Substitutions in a minibinder against a MaoC-like domain-containing protein

A proline set between a phenylalanine and an arginine marks the binding site on the target, a MaoC-like domain-containing protein. Around its loop lie hydrophobic helical surfaces and many basic side chains. The binder is a 69-residue minibinder. Every structure and binding outcome described here is a computational prediction, not a measurement.

Target sequence: MPELSTAPKLSALYLKAVATGPARRGDGLPDTEYLRRDIEIDRDQLAEYNRVCGFGLRDELPITYPHVLSFPLSVRLMTDPGFPFPLVGLVHVANTIRQECPLLVTDVLTQRVRVADLRPHPKGRQFDVITETSAGGAVVWRETSTYLRRGGAPEQAERGEAQARDAAGEPARQPGEATPERDEASGQPAAAAELGATGEPTATWRVPGDTGRRYAAVSGDRNPIHLHPLTAKAFGFPRAIAHGMWSKARCLAAFAERLPDAYSVDVEFRKPLLLPSTADFTMSRQDTGWNFALHARSGKPHLLGEVR

Starting binder: MDAWAELLENPGLSDEEQDAILREIAEQIGSDGRYYLSDDDDDDPWSFTEKEVYENLDEEQLAELRRWE

The two are predicted to dock like this:
Amino acid sequence: MPELSTAPKLSALYLKAVATGPARRGDGLPDTEYLRRDIEIDRDQLAEYNRVCGFGLRDELPITYPHVLSFPLSVRLMTDPGFPFPLVGLVHVANTIRQECPLLVTDVLTQRVRVADLRPHPKGRQFDVITETSAGGAVVWRETSTYLRRGGAPEQAERGEAQARDAAGEPARQPGEATPERDEASGQPAAAAELGATGEPTATWRVPGDTGRRYAAVSGDRNPIHLHPLTAKAFGFPRAIAHGMWSKARCLAAFAERLPDAYSVDVEFRKPLLLPSTADFTMSRQDTGWNFALHARSGKPHLLGEVR
Amino acid sequence: MDAWAELLENPGLSDEEQDAILREIAEQIGSDGRYYLSDDDDDDPWSFTEKEVYENLDEEQLAELRRWE
């Protein structure tokens, strides 16, 4: 298991991703797990992250902040020679985080990142990036990010269609319950999707056109689809789009002090959020937590979420 | 690649400097808009109607977007 003494240089990794992307092929994921120890919190970066995402200043890290710390490790892993997909063009479709206790600005962290579970999707192939964050010798924070590579061989054949139905909705289980043994991890946010369609929003937000650049500056995620309309068009988007993880963080900031010390927050990323835009935020208390959503004014969902 | 390196290796760029570099990157790639417009109200979250492209823009923002079409 490779151990990195410092964070990988993200600029070099992105340059490698651009250069090597077209040649990438294959049907497997690397087994490599990257580890980084002795991660100290940069308080200036944290303060700017909180400002960009709408969090208050606290001694506790926002639950989404360790994702920013591990992002260079994830990019390093997805630029390994054995990784089968171009990094540019991957679509972030889901993100789940479980926190067992708050992480503090004074903690020294260890992070481990791996990829797993390459599987069909109706629009291509998907896989998970799995991150664990440890403090005081215990794993207290776990993340699974699901990415989609659009296209691929299965769509051209009946097997691709059959795999999609088998993966998404097993025939024996009827609609929506194709993978019951994985349902606790997936935490379906179907109820959150209906919040925006049937009720008044909890808040309506103006999302400024420079949101992508502000989040890129603090997170290091400088994918040009977030930075300028021309580069977004080069990748098939009509204008720059918000980072999915900014949208998740912004929604969680609206919870303020309602979140417990230990909880999970699971989201699905749906319609890309064009910049600038107006979005409707909805949150509703449930028996075991909260549902929340971010919708376009048209009612189409950008993000569907659940806190448990 | 030189424009990509300039973007990615220089975190202190002003907005104007980023615009110039990002225009150069876009010209090198060539925008084709494959997922830019859709004739359908559809289930595909990555296709867009013309209304979706232009809504939420004020007059200045709309004029800026049209300069790049």

Each trial is compared with the baseline, the best design up to that point, and only substitutions from a trial that improves on it carry forward.

Trial 1, M1E/Y36S, is predicted to impair binding. The binder's M1 lies against target V18 and A19, and its loop residue Y36 against target K233. Neither replacement keeps a steady contact. Glutamate is probably a poor match for that nonpolar patch, and serine may be too short to reach the lysine.

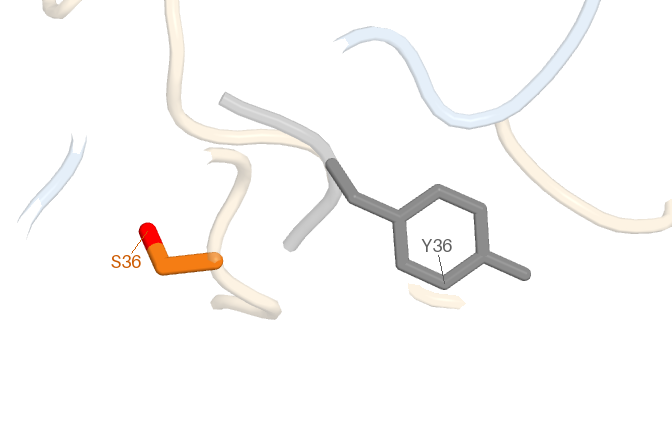
Y36S, with the old binder laid onto the new pose, the old side chain gray and the new one orange; target residues, blue in close-ups, are too distant to appear here. The close-ups each come from a single predicted structure, whose polar contacts are dashed; a bond that most other predictions lack is treated as absent in the text.

Trial 2 makes Y36V/V53I, and predicted affinity increases. In the binder's third helix, I53 keeps valine's packing against target P238 and its backbone hydrogen bond to target R239, perhaps filling the space better. V36 gives up target K233 just as serine does, which hints that M1E is the costlier change in trial 1. Both substitutions enter the baseline.

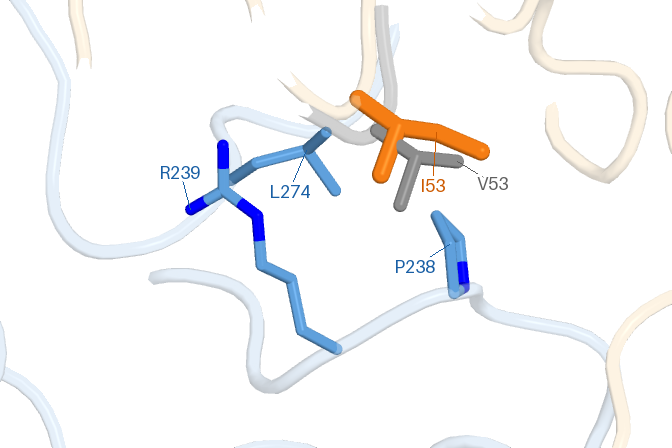
V53I beside target P238, R239 and L274.

Trial 3, Q18L/R34L, gives a predicted loss. In helix 2, L18 rests against target R213 as glutamine does. The binder's R34 only grazes target K233, whereas L34 meets target R165 and A234. However, nearby binder residues S31 and G33 lose their hydrogen bonds to target L230 and K233, which may outweigh the added packing.

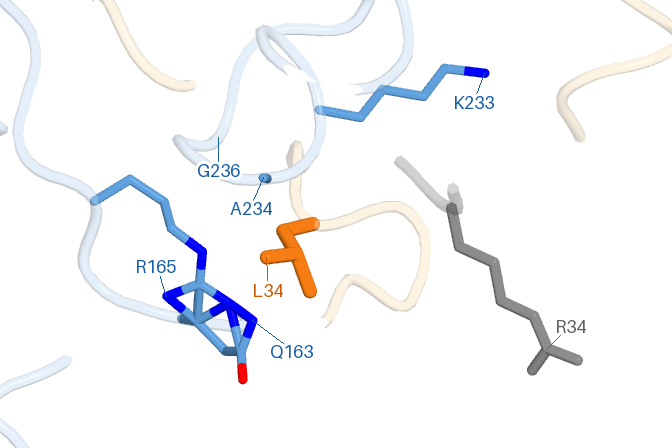
R34L with target Q163, R165, K233, A234 and G236, the old binder laid onto the new pose.

In trial 4, A5R/N56G is predicted to stabilize the complex. R5, in helix 1, keeps alanine's contact with target L15, while loop position 56 trades a glancing contact with target R297 for one with R206. The pose shifts, bringing binder M1 onto target L15 and A19, and binder E55 onto target R297. Glycine's flexibility may allow this, though neither substitution is tested alone. The pair carries forward.

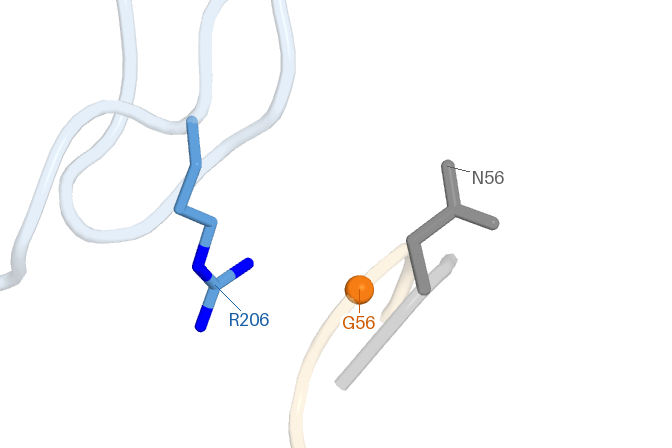
N56G near target R206, the old binder laid onto the new pose.

With W4Y/R34M in trial 5, predicted affinity is much lower. In helix 1, W4 covers target V18, V88 and P224. Tyrosine adds a hydrogen bond to the backbone of target R222 but no longer reaches V88, and the binder moves. M34 merely brushes target G236, where arginine has no steady partner, so the smaller ring at position 4 is the likelier cause.

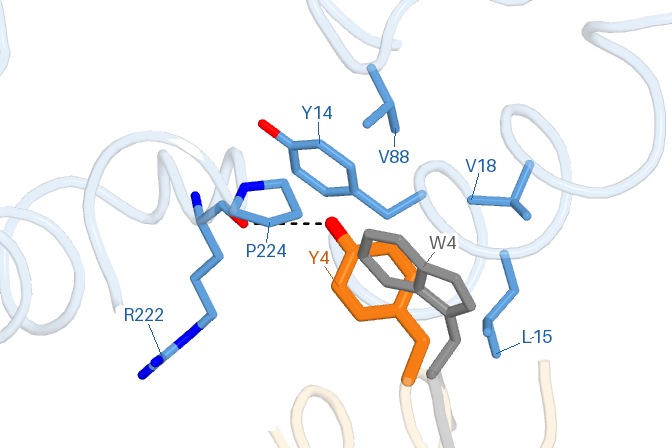
W4Y among target Y14, L15, V18, V88, R222 and P224.

Trial 6, D39N/L57R, brings a large predicted loss. The binder's loop residue L57 packs against target P276; arginine instead hydrogen-bonds to that proline's backbone and leans on target S277. The pose changes, and binder I53 loses its backbone bond to target R239. Position 39 has no steady contact in either form, suggesting that the proline ring needs a nonpolar partner.

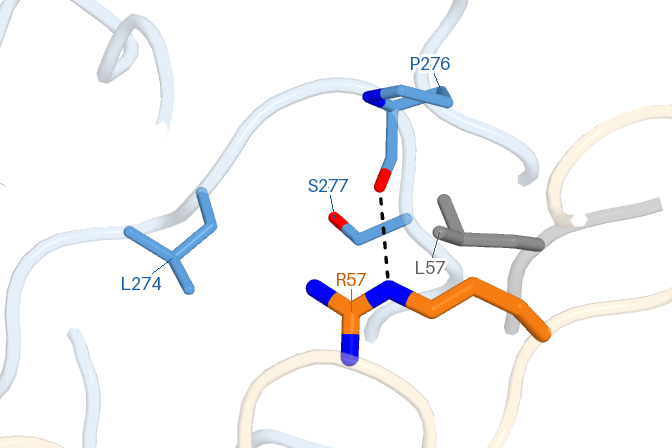
L57R with target L274, P276 and S277, the old binder laid onto the new pose.

Trial 7 introduces L8W/D39N, and predicted affinity decreases. In helix 1, L8 sits among target Y14, L15 and R222. Tryptophan leaves L15 and spreads to target L10, S11 and D221, while N39 again finds no partner. The bulky ring may displace the binder, whose E55 and L57 lose touch with target R297 and P276.

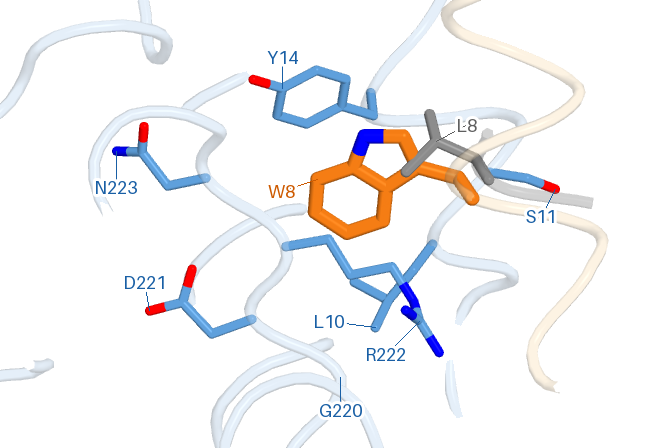
L8W with target residues including L10, S11, Y14, D221 and R222.

In trial 8, D44N/E50D is predicted to destabilize the complex. D44, in the binder's long central loop, forms a salt bridge with target K123 and a backbone hydrogen bond to target K271. Neutral asparagine retains only a faint contact with K123. Position 50, in helix 3, has no steady contact before or after, so the missing charge at 44 is the plausible cause.

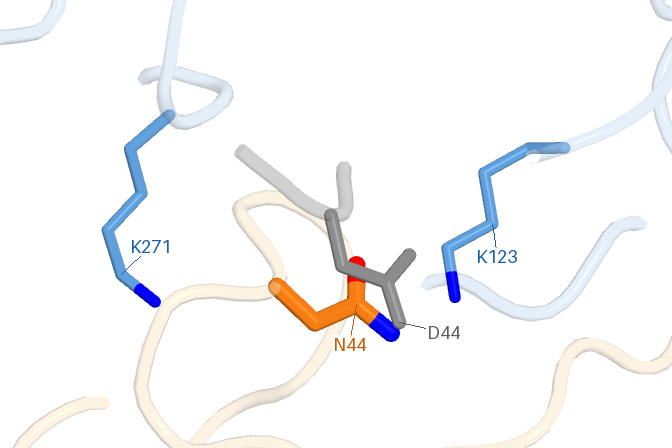
D44N with target K123 and K271.

Trial 9, F48G/E50D, is predicted to impair binding severely. The binder's F48 lies against target P238, P272 and L274, and glycine loses all of that packing. The pose shifts, and binder Y35 comes away from target G236, F237 and P238. D50 again has no partner, so the deeper loss probably reflects the vacated hydrophobic patch and a looser loop.

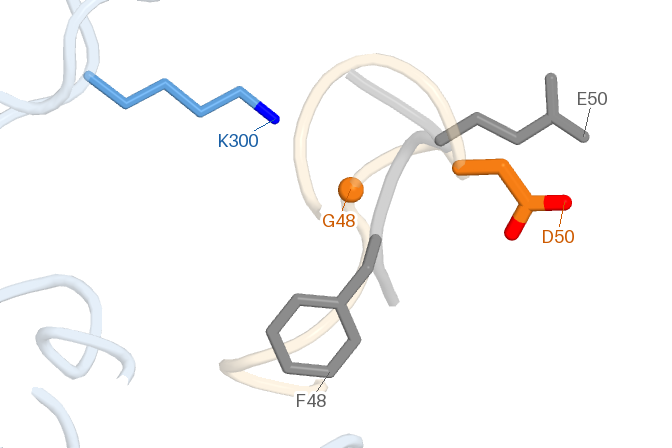
F48G/E50D with target K300, the old binder laid onto the new pose.

Trial 10, D32Q/W68Y, yields a predicted gain. Where the binder's D32 has no steady contact, Q32 packs against target F235 and bonds backbone to backbone with target A234. In helix 4, Y68 preserves tryptophan's packing with target H228, P229 and L230 and adds a backbone hydrogen bond to K233. Binder D39 also gains a salt bridge to target K300. Either substitution could be responsible, and both join the baseline.

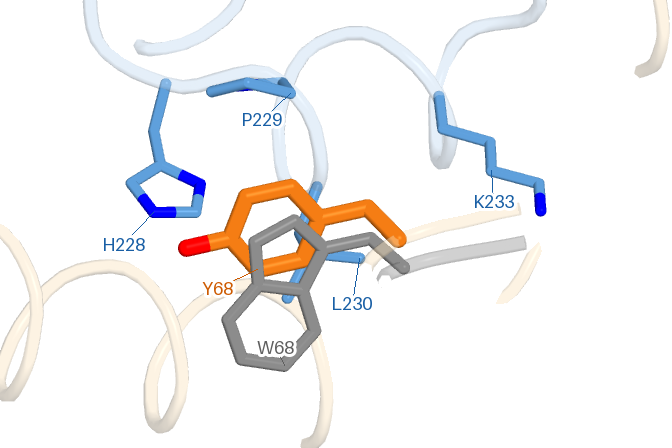
W68Y beside target H228, P229, L230 and K233.

Trial 11, E9D/R34K, leaves predicted affinity essentially unchanged. In helix 1, D9 turns a marginal contact with target S11 into a hydrogen bond. K34 loses arginine's backbone hydrogen bond to target R150 and only skims R150 and G236. These changes may offset each other, and the baseline stands.

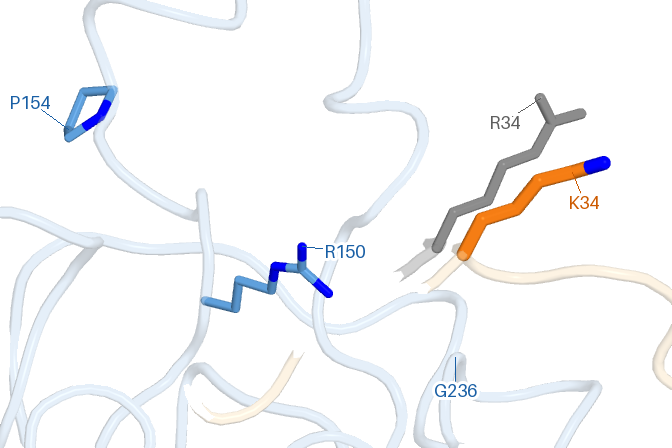
R34K near target R150, P154 and G236.

With W46Q/Y68T in trial 12, predicted affinity is lower. From the central loop, W46 nestles among target V91, K123, L148, R150, G236 and F237. Glutamine offers only hydrogen bonds to R150 and the G236 backbone. T68 adds a hydrogen bond to target K233 but leaves H228 and P229. The new polar contacts apparently cannot replace the lost aromatic surface, though each position's share is unknown.

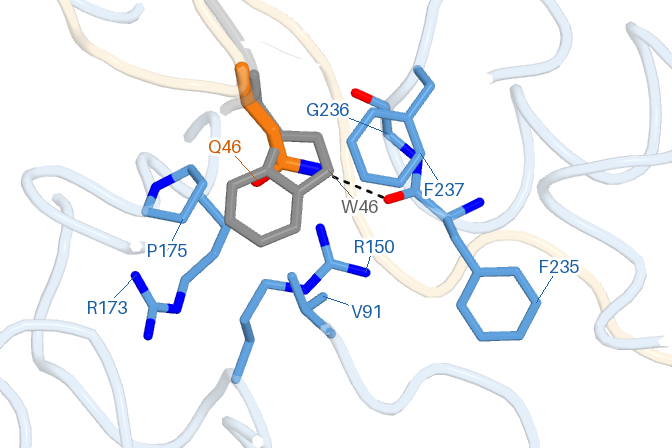
W46Q with target residues including V91, R150, F235, G236 and F237.

Trial 13, S47H/E55L, is predicted to destabilize the complex. Both loop positions keep their contacts: H47 has serine's backbone hydrogen bond to target K271, and L55 still lies against target R297. These contacts do not explain the result, although elsewhere binder D39 loses its salt bridge to target K300, and binder D41 its backbone bond to K271.

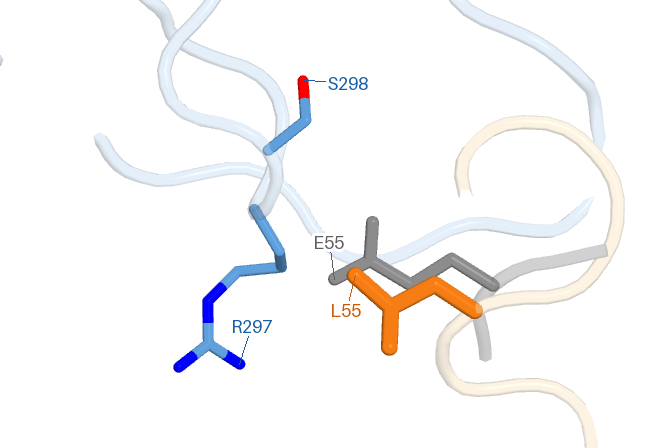
E55L beside target R297 and S298.

Trial 14 makes L8M/E52N, and predicted affinity decreases sharply. In helix 3, E52 forms a salt bridge with target K300 and a hydrogen bond to target S298; the shorter, neutral asparagine makes neither. M8 exchanges target L15 for S11, and the pose shifts. The lost charge pair seems the stronger explanation, but both replacements tried for L8 give up L15, which may contribute.

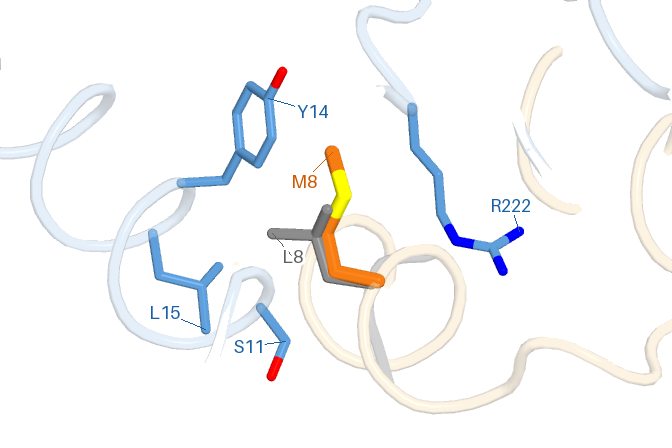
L8M among target S11, Y14, L15 and R222.

Trial 15, L22N/P45M, results in a predicted loss. In helix 2, N22 keeps leucine's contacts with target H228 and T231 but drops L227, and neighboring binder D19 loses its salt bridge to target R213. M45 retains target P272 and adds V91 and V93. That extra packing may not repay a polar residue on the helix face or the loss of proline's rigidity in the loop.

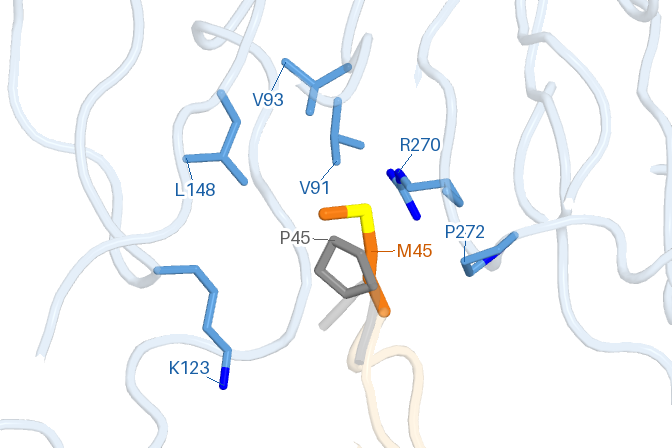
P45M with target V91, V93, K123, L148, R270 and P272.

The best design overall is the baseline from trial 10, carrying A5R/D32Q/Y36V/V53I/N56G/W68Y. Its predicted affinity is much higher than the starting binder's, and its interface is modelled with confidence.

Final binder: MDAWRELLENPGLSDEEQDAILREIAEQIGSQGRYVLSDDDDDDPWSFTEKEIYEGLDEEQLAELRRYE

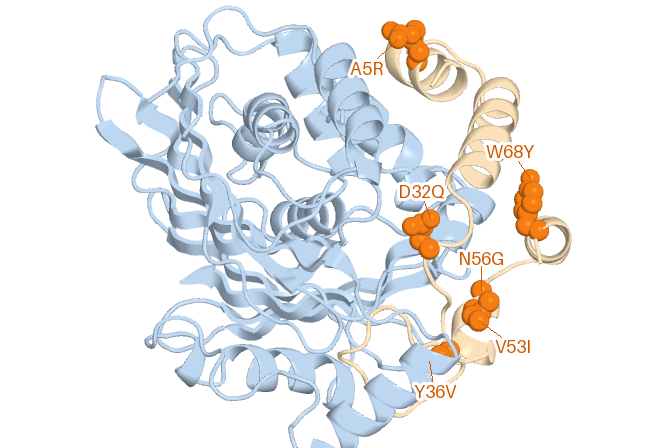
The final complex, with the target pale blue, the binder pale orange and the side chains that differ from the start as orange spheres.

Against this target, the predictions favor well-fitted hydrophobic side chains supported by acidic ones. The favored aromatics are W4 against target V18, V88 and P224, W46 near target V91 and L148, F48 over target P238, P272 and L274, and Y68 along target H228 to L230. Binder positions 1, 8, 22, 53 and 57 appear to suit nonpolar, non-aromatic side chains. Acidic D44 and E52 pair with target K123 and K300, and the binder's D15 and D19, never varied, pair with target R213.

Because the substitutions come in pairs, these preferences remain inferences. The predictions disfavor shrinking the aromatics at binder positions 4, 46 and 48, neutralizing the acids at 44 and 52, adding bulk at 8, and placing polar or charged residues at 1, 22 or 57. They also tend not to reward a new contact that comes at the cost of established ones elsewhere.